# Antibody substitutions against a putative Campylobacter acetyltransferase

Target sequence: MFKIKELEEKDLSTLVAMLKELAEYENMLDEFKCDESILKKSLLKEKYAQALILEYDNKPIGYVIYFFNFSSFWGRGGIYLEDLYIRKEFRKRGFAKEVFKYLARICKEKDLKRIEWVCLRDNDLGINFYEKLGAKDMSVKWLTYRLDGENLEALL

Starting antibody Fv, numbered sequentially along each chain: VH: QVQLQQSGPRLVRPSQTLSLTCAISGDSNPDDVYSWSWIRQSPSRGLEWLGRTLLTSSWRNDYAVSVKSRITVNPDTSRNQFTLQLNSVTPEDTALYYCARRIQTDDKAYFDYWGQGTLVTVSS VL: QSALTQPASVSGSPGQSITISCTGTSSVAGYLGRVTWYQQHPDKAPKVLLYYVNKRPSGVSSRFSGSKSGNTASLTISGLQAEDQADYHCSSAAIRELFVFGGGTKLTVL

Co-folded model of the target and the binder:
């Protein structure tokens, strides 16, 4: 049976393992810098994001990382979906849609008005799935900016 | 198996519109995601991706920056084909034009079937 | 100027190994984990050899292998054969373009 549960401290090693799986699959393992200590601080202590463990028959099959964001014009919160990962053997079984339904229930319960995320431009599989859910590509109107590394340090 | 068969003129005069058609035949796996591109090739620039169309809930088009103001890719589901229109051509548009299908699954992402190519010369 | 730079030509003798490089500018650096290689014989359309750096479609010989390091992806052909004489193209997504191709490399088998 497919289940979605909130991350607990006992799940941290499993989450790190799945984050490594994704990094290896995308040929980015040399850029992977996560460990249990970092995730415990960020997700359980500081709570910069929320994490979910996806299970099938009581075994971990994926994870979700999301956080709450805000629309100042609407005065309402939303969800930013950082990661949705499902192990290859469990894909194309409707579980990604079940995750979106779960996030939608959180939005109803907390009066949040949108779920936002990004995907790679060449990810036609993802784009097809998202647009069939009714999601809209907002990149025509909005630029995305990031300040990090030495450029961020230079402002201190 | 899938085949892409191209048709269209080989000679186009400067300032005119280049129009090519790509007819699709054969069976595709309905669970996979496909997009339909035009790609051209010249000795000076090599392969250049020009644009594509992708069916999601509606047809989505993406175009290369260099041709974005002049290009249209149109699907025609009733004839199982898609077309390229490139307006206001110059001799720099002289190239071998290919149509191509791109497959994406959770495991694959590449142009798996290509048309035979159409050499288009833009000359007065 | 292509965002992906390949050598214009390489050559090798039958039985040798050769490597073709594909070096990206900053506009493609984050996409090289998804680099794809195509082989093109004269008067033929390109045919995929490798995708996602090093994965081979069914029917592609294990003599073709791929890797990446930093901003460079590489195609290696071991046990070079006469029929490997062809043009080779790398491709990737880029920041401002959905797909870009390298300039191509002509491989001559001596």
């Amino acid at each position: 049976m497919f289940k979605i549960k909130e991350l607990e401290e006992k799940d941290l090693s499993t989450l790190v393992a799945m984050l490594k799986e994704l990094a290896e699959y995308e040929n980015m393992l040399d850029e992977f810098k996560c460990d249990e200590s970092i995730l415990k601080k960020s997700l359980l202590k500081e709570k910069y994001a929320q994490a979910l463990i996806l299970e099938y028959d009581n075994k971990p099959i994926g994870y979700v990382i999301y956080f709450f964001n805000f629309s100042s014009f609407w005065g309402r919160g939303g969800i930013y979906l950082e990661d949705l990962y499902i192990r290859k053997e469990f894909r194309k079984r409707g579980f990604a849609k079940e995750v979106f339904k779960y996030l939608a229930r959180i939005c109803k319960e907390k009066d949040l008005k949108r779920i936002e995320w990004v995907c790679l431009r060449d990810n036609d599989l993802g784009i097809n799935f998202y647009e069939k859910l009714g999601a809209k590509d907002m990149s025509v109107k909005w630029l995305t900016y990031r300040l990090d590394g030495e450029n961020l340090e230079a402002l201190l | 198996q899938v085949q892409l068969q191209q048709s269209g003129p080989r000679l186009v005069r400067p300032s005119q519109t280049l129009s090519l058609t790509c007819a699709i035949s054969g069976d595709s796996n309905p669970d996979d995601v496909y997009s339909w591109s035009w790609i051209r090739q010249s000795p000076s620039r090599g392969l250049e991706w020009l644009g594509r169309t992708l069916l999601t809930s509606s047809w989505r088009n993406d175009y290369a920056v260099s041709v974005k103001s002049r290009i249209t890719v149109n699907p025609d589901t009733s004839r199982n084909q898609f077309t390229l229109q490139l307006n206001s051509v110059t001799p720099e548009d002289t190239a071998l034009y290919y149509c191509a299908r791109r497959i994406q699954t959770d495991d694959k992402a590449y142009f798996d079937y290509w048309g035979q190519g159409t050499l288009v010369t833009v000359s007065s | 100027q292509s965002a992906l730079t390949q050598p214009a030509s390489v050559s090798g003798s039958p039985g040798q190994s050769i490597t073709i490089s594909c070096t990206g500018t900053s506009s493609v650096a984050g996409y090289l984990g998804r680099v794809t290689w195509y082989q093109q014989h004269p008067d033929k359309a390109p045919k995929v050899l490798l995708y996602y750096v090093n994965k081979r479609p069914s029917g592609v010989s294990s003599r073709f292998s791929g890797s990446k390091s930093g901003n460079t992806a590489s195609l290696t052909i071991s046990g070079l054969q006469a029929e490997d004489q062809a043009d080779y193209h790398c491709s990737s997504a880029a920041i401002r373009e959905l797909f870009v191709f390298g300039g191509g490399t002509k491989l001559t088998v001596l």

All structures and binding outcomes here were computed, not measured.

## Heavy-chain threonine 56 to asparagine and arginine 60 to lysine; light-chain leucine 98 to arginine

Predicted affinity fell sharply, and the starting design was kept. In CDR-H2, Thr56 had hydrogen-bonded to target Glu131, and Arg60 had formed salt bridges with target Glu131 and Asp137. Light-chain Leu98 had rested against target Arg121 and Asp122. The mutant could not be placed reliably, leaving its contacts unknown.

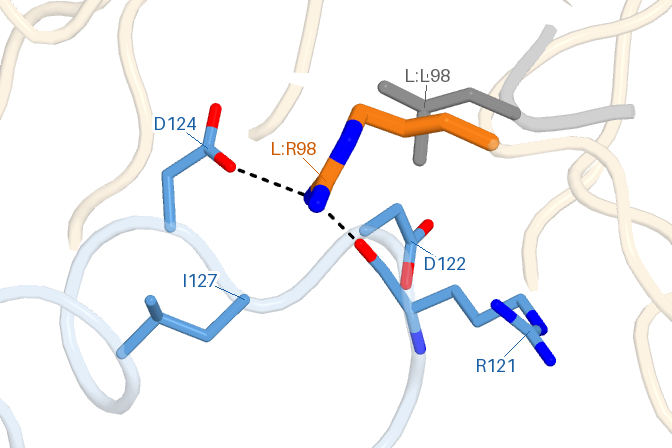
Light-chain leucine 98 (gray) to arginine (orange), with target Arg121 and Asp122 (blue). Only one of the repeated predictions is pictured each time, with dashes for its possible hydrogen bonds; the text counts only contacts that most of the models share.

## Heavy-chain leucine 55 to valine and aspartate 107 to isoleucine; light-chain arginine 34 to glycine

Predicted binding was much weaker, with no dependable pose. Heavy-chain Leu55 had been peripheral, so likelier causes were the removed salt bridges, from heavy-chain Asp107 to target Lys88 and light-chain Arg34 to target Asp122.

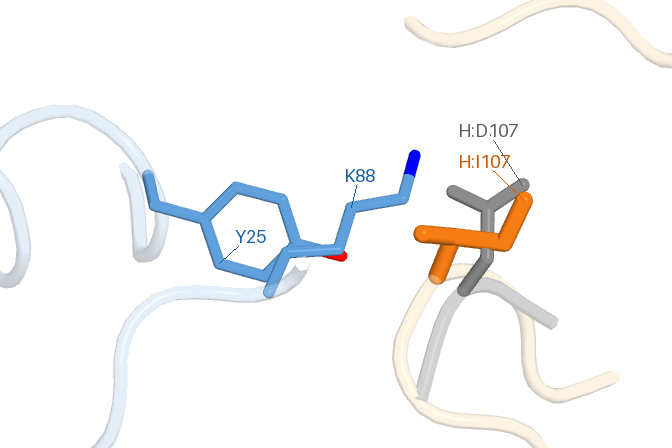
Heavy-chain aspartate 107 to isoleucine, with target Tyr25 and Lys88.

## Heavy-chain arginine 52 to serine and arginine 60 to histidine; light-chain arginine 34 to asparagine

Predicted affinity fell steeply. These arginines had paired with the target's acidic patch of Asp122, Asp124, Glu131 and Asp137. The new pose was uncertain, but losing complementary charge probably hurt.

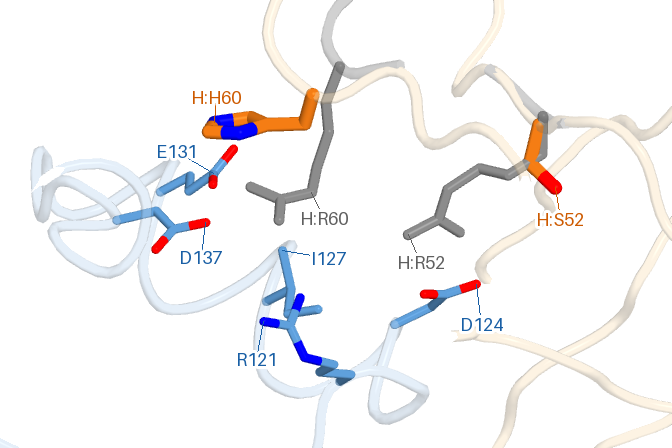
Heavy-chain arginine 52 to serine and arginine 60 to histidine, overlaid on the earlier pose, with target Asp124, Glu131 and Asp137.

## Heavy-chain serine 35 to lysine, glutamine 104 to asparagine and aspartate 107 to tryptophan

Binding was predicted to be far weaker. Heavy-chain Ser35 and Gln104 had both hydrogen-bonded to target Asp124. Lysine may have crowded that site, and tryptophan could not replace the salt bridge to target Lys88, though no reliable pose emerged.

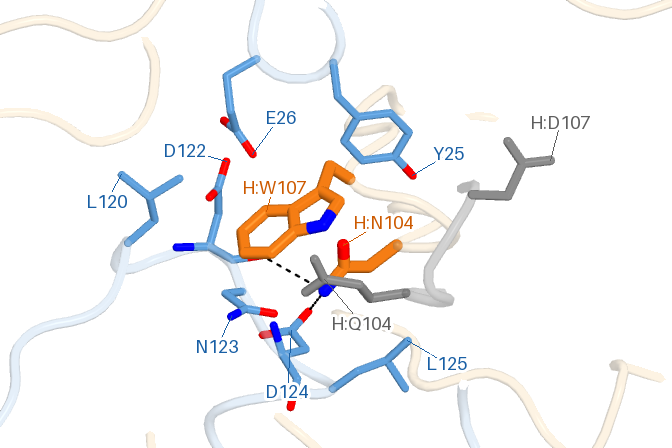
Heavy-chain glutamine 104 to asparagine and aspartate 107 to tryptophan, with target Tyr25, Asp124 and Leu125.

## Light-chain glycine 33 to leucine and arginine 34 to isoleucine

Predicted affinity fell greatly, and placement was uncertain. In CDR-L1, the Gly33 backbone had hydrogen-bonded to target Asn27. Isoleucine might have imitated Arg34's packing against target Leu120, but not its charge pairing.

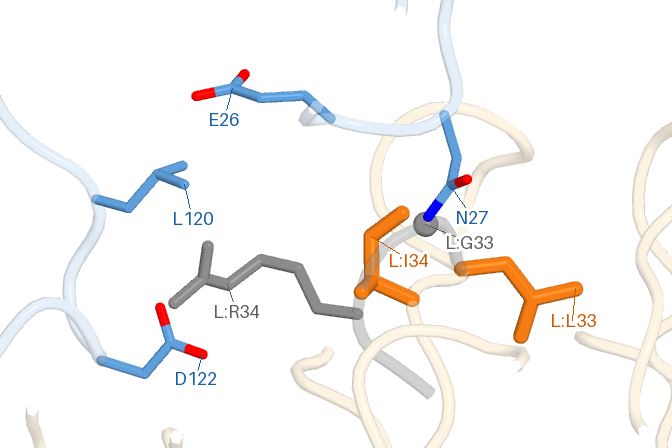
Light-chain glycine 33 to leucine and arginine 34 to isoleucine, overlaid on the earlier pose, with target Asn27 and Asp122.

## Heavy-chain arginine 60 to glycine and arginine 102 to leucine; light-chain leucine 98 to isoleucine

Predicted binding was far weaker, without a trustworthy pose. Arg102 in CDR-H3 had bridged target Asp122 and Asp124. Removing both arginines probably mattered more than the conservative light-chain substitution.

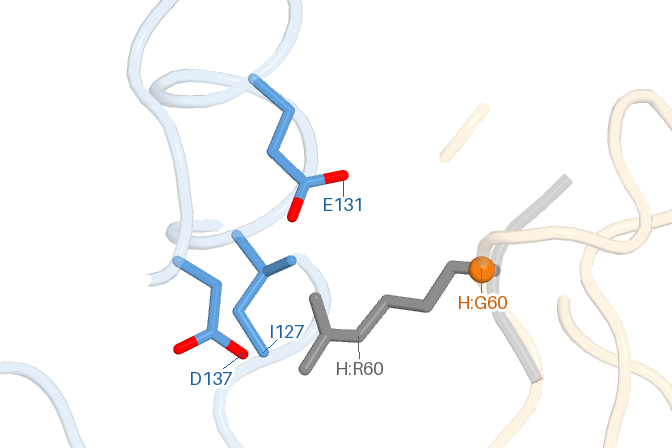
Heavy-chain arginine 60 to glycine, overlaid on the earlier pose, with target Glu131 and Asp137.

## Heavy-chain leucine 54 to lysine; light-chain lysine 55 to methionine

Predicted affinity fell sharply. Leu54 in CDR-H2 had packed against target Asp124, while Lys55 in CDR-L2 had only grazed target Tyr25. Lysine near an aspartate might seem attractive, but the uncertain pose left this loss unexplained.

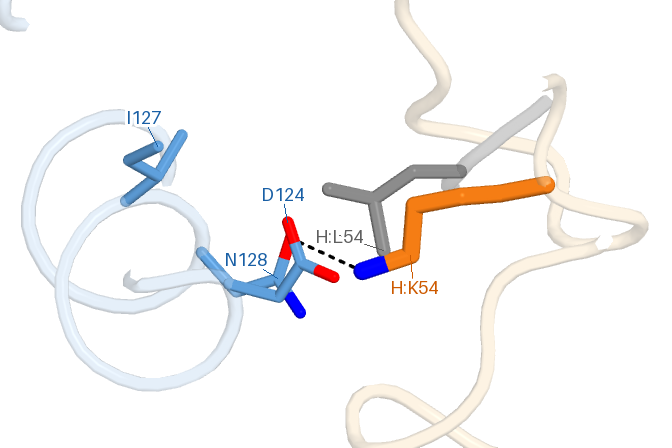
Heavy-chain leucine 54 to lysine, with target Asp124, Ile127 and Asn128.

## Heavy-chain valine 33 to asparagine and glutamine 104 to lysine; light-chain glycine 33 to threonine

Much weaker binding was predicted, with no clear placement. Val33 in CDR-H1 and Gln104 in CDR-H3 had both lain against target Asp124 and Leu125, and more polar replacements may have spoiled that packing.

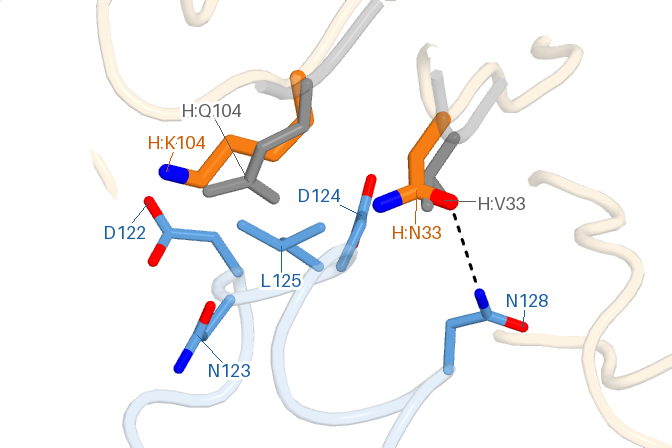
Heavy-chain valine 33 to asparagine and glutamine 104 to lysine, with target Asp124, Leu125 and Asn128.

## Heavy-chain serine 57 to tryptophan, arginine 102 to lysine and aspartate 107 to leucine

Predicted affinity fell steeply, so the start remained the best design so far. Tryptophan added bulk near target Glu131 and Lys132, lysine lacked arginine's branched hydrogen-bonding group, and leucine could not pair with target Lys88. Any could have contributed; the pose was unreliable.

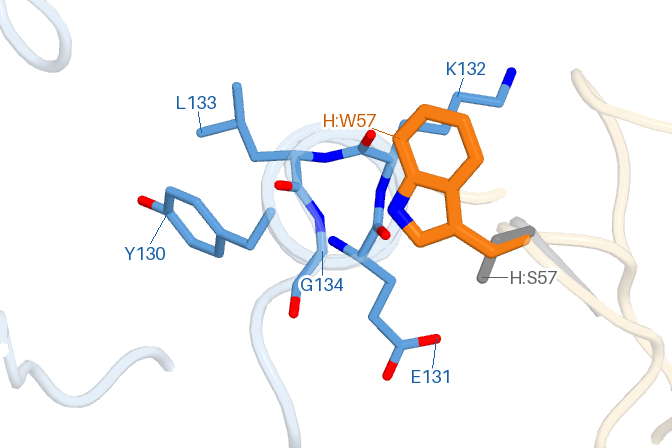
Heavy-chain serine 57 to tryptophan, overlaid on the earlier pose, with target Glu131 and Lys132.

## Heavy-chain glutamine 104 to serine; light-chain alanine 93 to leucine

Predicted affinity rose, and both substitutions were carried forward. Serine kept glutamine's packing but hydrogen-bonded to the backbone of target Leu125 instead of Asp124. In CDR-L3, alanine had touched only target Asp122, whereas the larger leucine also reached Leu120 and Arg121. The backbones of heavy-chain Asp106 and Asp107 gained hydrogen bonds to target Arg91 and Tyr25, respectively. Either substitution could have improved the fit.

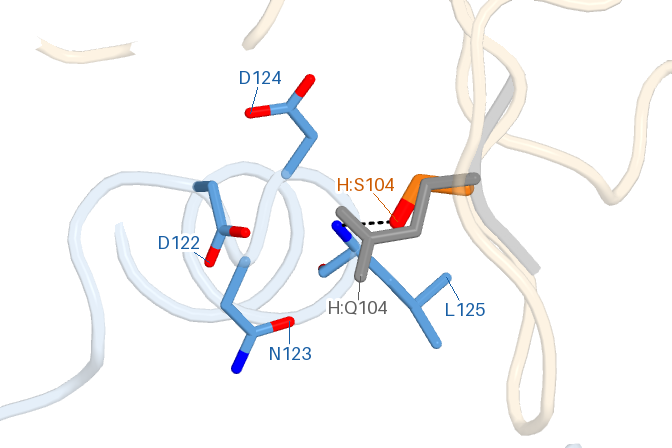
Heavy-chain glutamine 104 to serine, with target Asp124 and Leu125.

## Heavy-chain serine 57 to isoleucine; light-chain valine 53 to leucine

Predicted binding was stronger, and both were kept. Where serine had scarcely reached, isoleucine packed against target Lys132, plausibly suiting its hydrocarbon stem. Leucine in CDR-L2 preserved valine's contact with target Asn27. The gain came despite light-chain Arg34 losing its salt bridge to target Asp122.

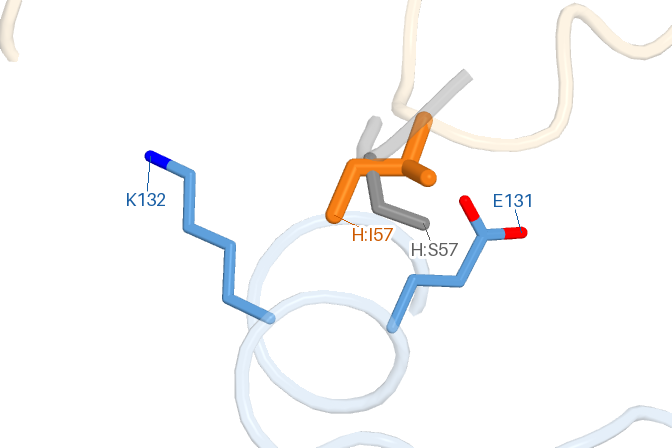
Heavy-chain serine 57 to isoleucine, with target Glu131 and Lys132.

## Heavy-chain aspartate 31 to isoleucine; light-chain lysine 55 to phenylalanine

Predicted affinity fell far below that of the best design so far. Phenylalanine packed against target Tyr25 as lysine had, but isoleucine found no steady partner. Neighbouring heavy-chain Asp32 lost its salt bridge to target Lys92, and the CDR-H3 backbone bonds to target Arg91 and Tyr25 disappeared, suggesting a wider disturbance.

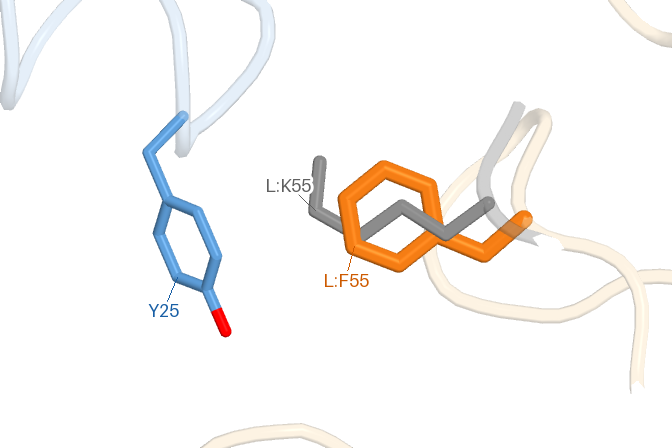
Light-chain lysine 55 to phenylalanine, with target Tyr25.

## Heavy-chain threonine 105 to glutamate; light-chain leucine 53 to serine

Predicted binding was weaker, and neither was kept. Glutamate in CDR-H3 brushed target Lys92 without forming a salt bridge, while the small serine gave up most of the packing against target Asn27. That loss, or the missing backbone bond to target Arg91, may explain the decline.

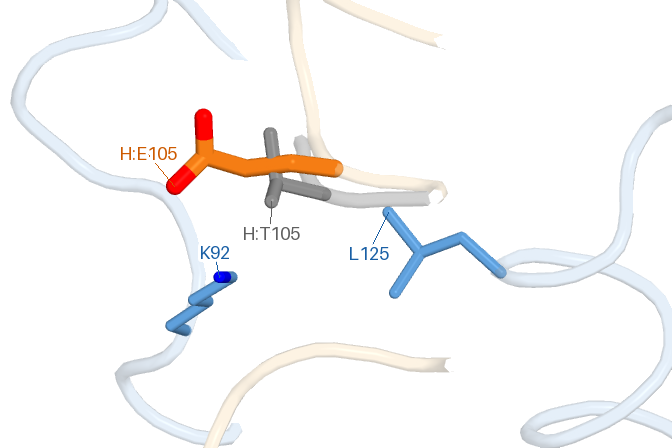
Heavy-chain threonine 105 to glutamate, with target Lys92 and Leu125.

## Light-chain arginine 96 to glutamine and leucine 98 to lysine

Predicted affinity was essentially unchanged, and the mutant was set aside. Glutamine stayed marginal, while lysine retained leucine's packing and hydrogen-bonded to the backbone of target Arg121. Light-chain Ala94 and Ile95 lost their backbone bonds to that residue, perhaps cancelling the gain.

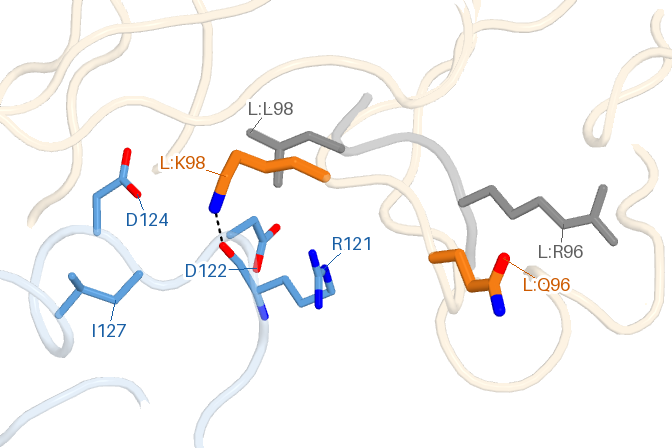
Light-chain arginine 96 to glutamine and leucine 98 to lysine, with target Arg121 and Asp122.

## Heavy-chain leucine 55 to tyrosine; light-chain glycine 33 to histidine and isoleucine 95 to lysine

Predicted affinity rose, and all three were carried forward. Histidine kept the backbone bond to target Asn27 and added packing against Met28, which glycine had lacked. Lysine preserved the backbone bond to target Arg121, and tyrosine merely skimmed target Asn128. Heavy-chain Asp106 gained a salt bridge to target Lys88. The new contacts plausibly helped, although no substitution was tested alone.

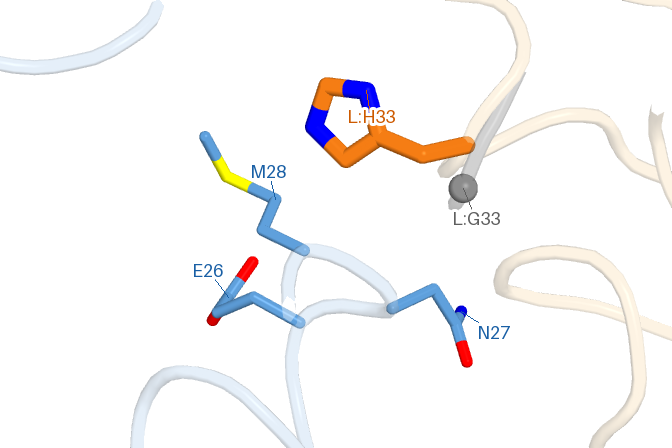
Light-chain glycine 33 to histidine, with target Asn27 and Met28.

## Heavy-chain threonine 105 to tryptophan; light-chain phenylalanine 99 to asparagine

Predicted binding was weaker than for the best design so far. Tryptophan gained packing against target Lys92, but asparagine in CDR-L3 lost the aromatic ring's contact with target Asp122. The CDR-H3 backbone bonds to target Arg91 and Tyr25 also vanished, and a new salt bridge to Arg91 apparently did not compensate.

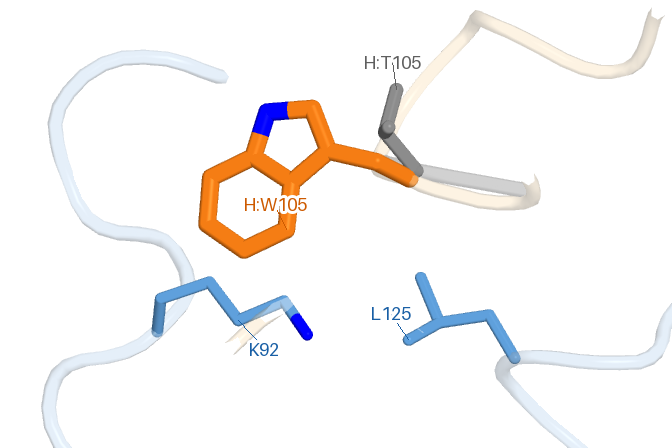
Heavy-chain threonine 105 to tryptophan, with target Lys92 and Leu125.

## Heavy-chain serine 104 to glutamine; light-chain lysine 95 to glycine

Predicted affinity fell, and neither was kept. Glutamine lost serine's hydrogen bond to target Leu125, and the CDR-H3 backbone bonds that had arrived with serine disappeared. Flexible glycine lost the backbone bond to target Arg121. This fitted a preference for serine without isolating it.

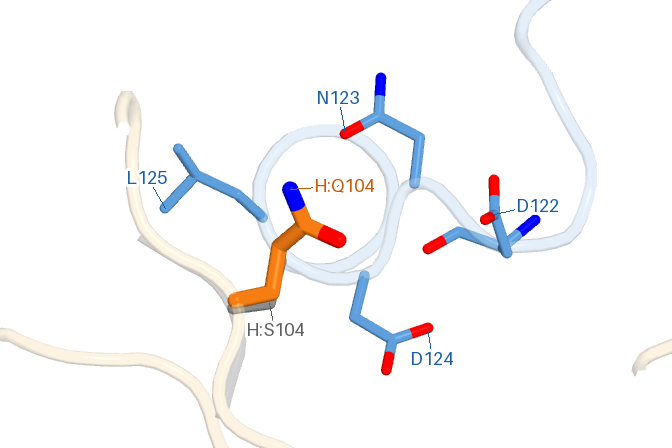
Heavy-chain serine 104 to glutamine, with target Asp124 and Leu125.

## The combined substitutions

The best design overall carried heavy-chain Tyr55, Ile57 and Ser104 with light-chain His33, Leu53, Leu93 and Lys95. Its predicted binding was far stronger than the start's, with a confidently modelled interface.

Final sequence: VH: QVQLQQSGPRLVRPSQTLSLTCAISGDSNPDDVYSWSWIRQSPSRGLEWLGRTLYTISWRNDYAVSVKSRITVNPDTSRNQFTLQLNSVTPEDTALYYCARRISTDDKAYFDYWGQGTLVTVSS VL: QSALTQPASVSGSPGQSITISCTGTSSVAGYLHRVTWYQQHPDKAPKVLLYYLNKRPSGVSSRFSGSKSGNTASLTISGLQAEDQADYHCSSLAKRELFVFGGGTKLTVL

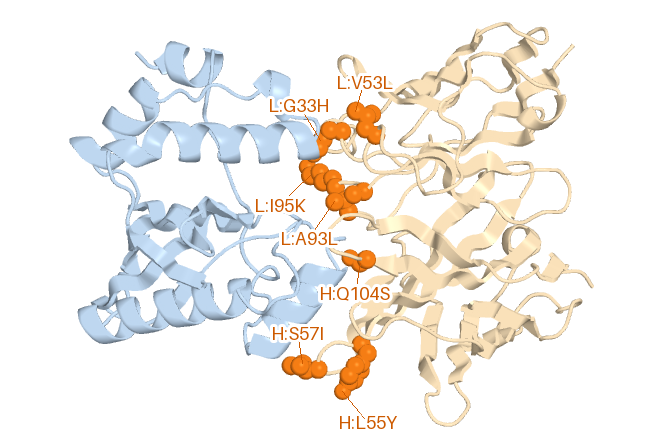
The final complex, with the target pale blue, the antibody pale orange and substituted side chains as orange spheres.

## What this target wants from a binder

The predictions favored arginines at heavy-chain 52, 60 and 102 and light-chain 34, facing the target's acidic patch, and aspartates at heavy-chain 32, 106 and 107, facing target Lys88 and Lys92. Small hydrogen-bonding side chains at heavy-chain 35, 56 and 104 suited the target helix from Asp124 to Glu131.

Around these, they favored keeping nonpolar packing at heavy-chain 33 and 54 and light-chain 99. Gains accompanied larger side chains at heavy-chain 57 and light-chain 33, 53 and 93. They disfavored mutants that removed salt-bridging side chains, put lysine at heavy-chain 35, 54 or 104, or placed small polar residues at light-chain 53 or 99. Because substitutions always came in groups, each single-position preference remained an inference.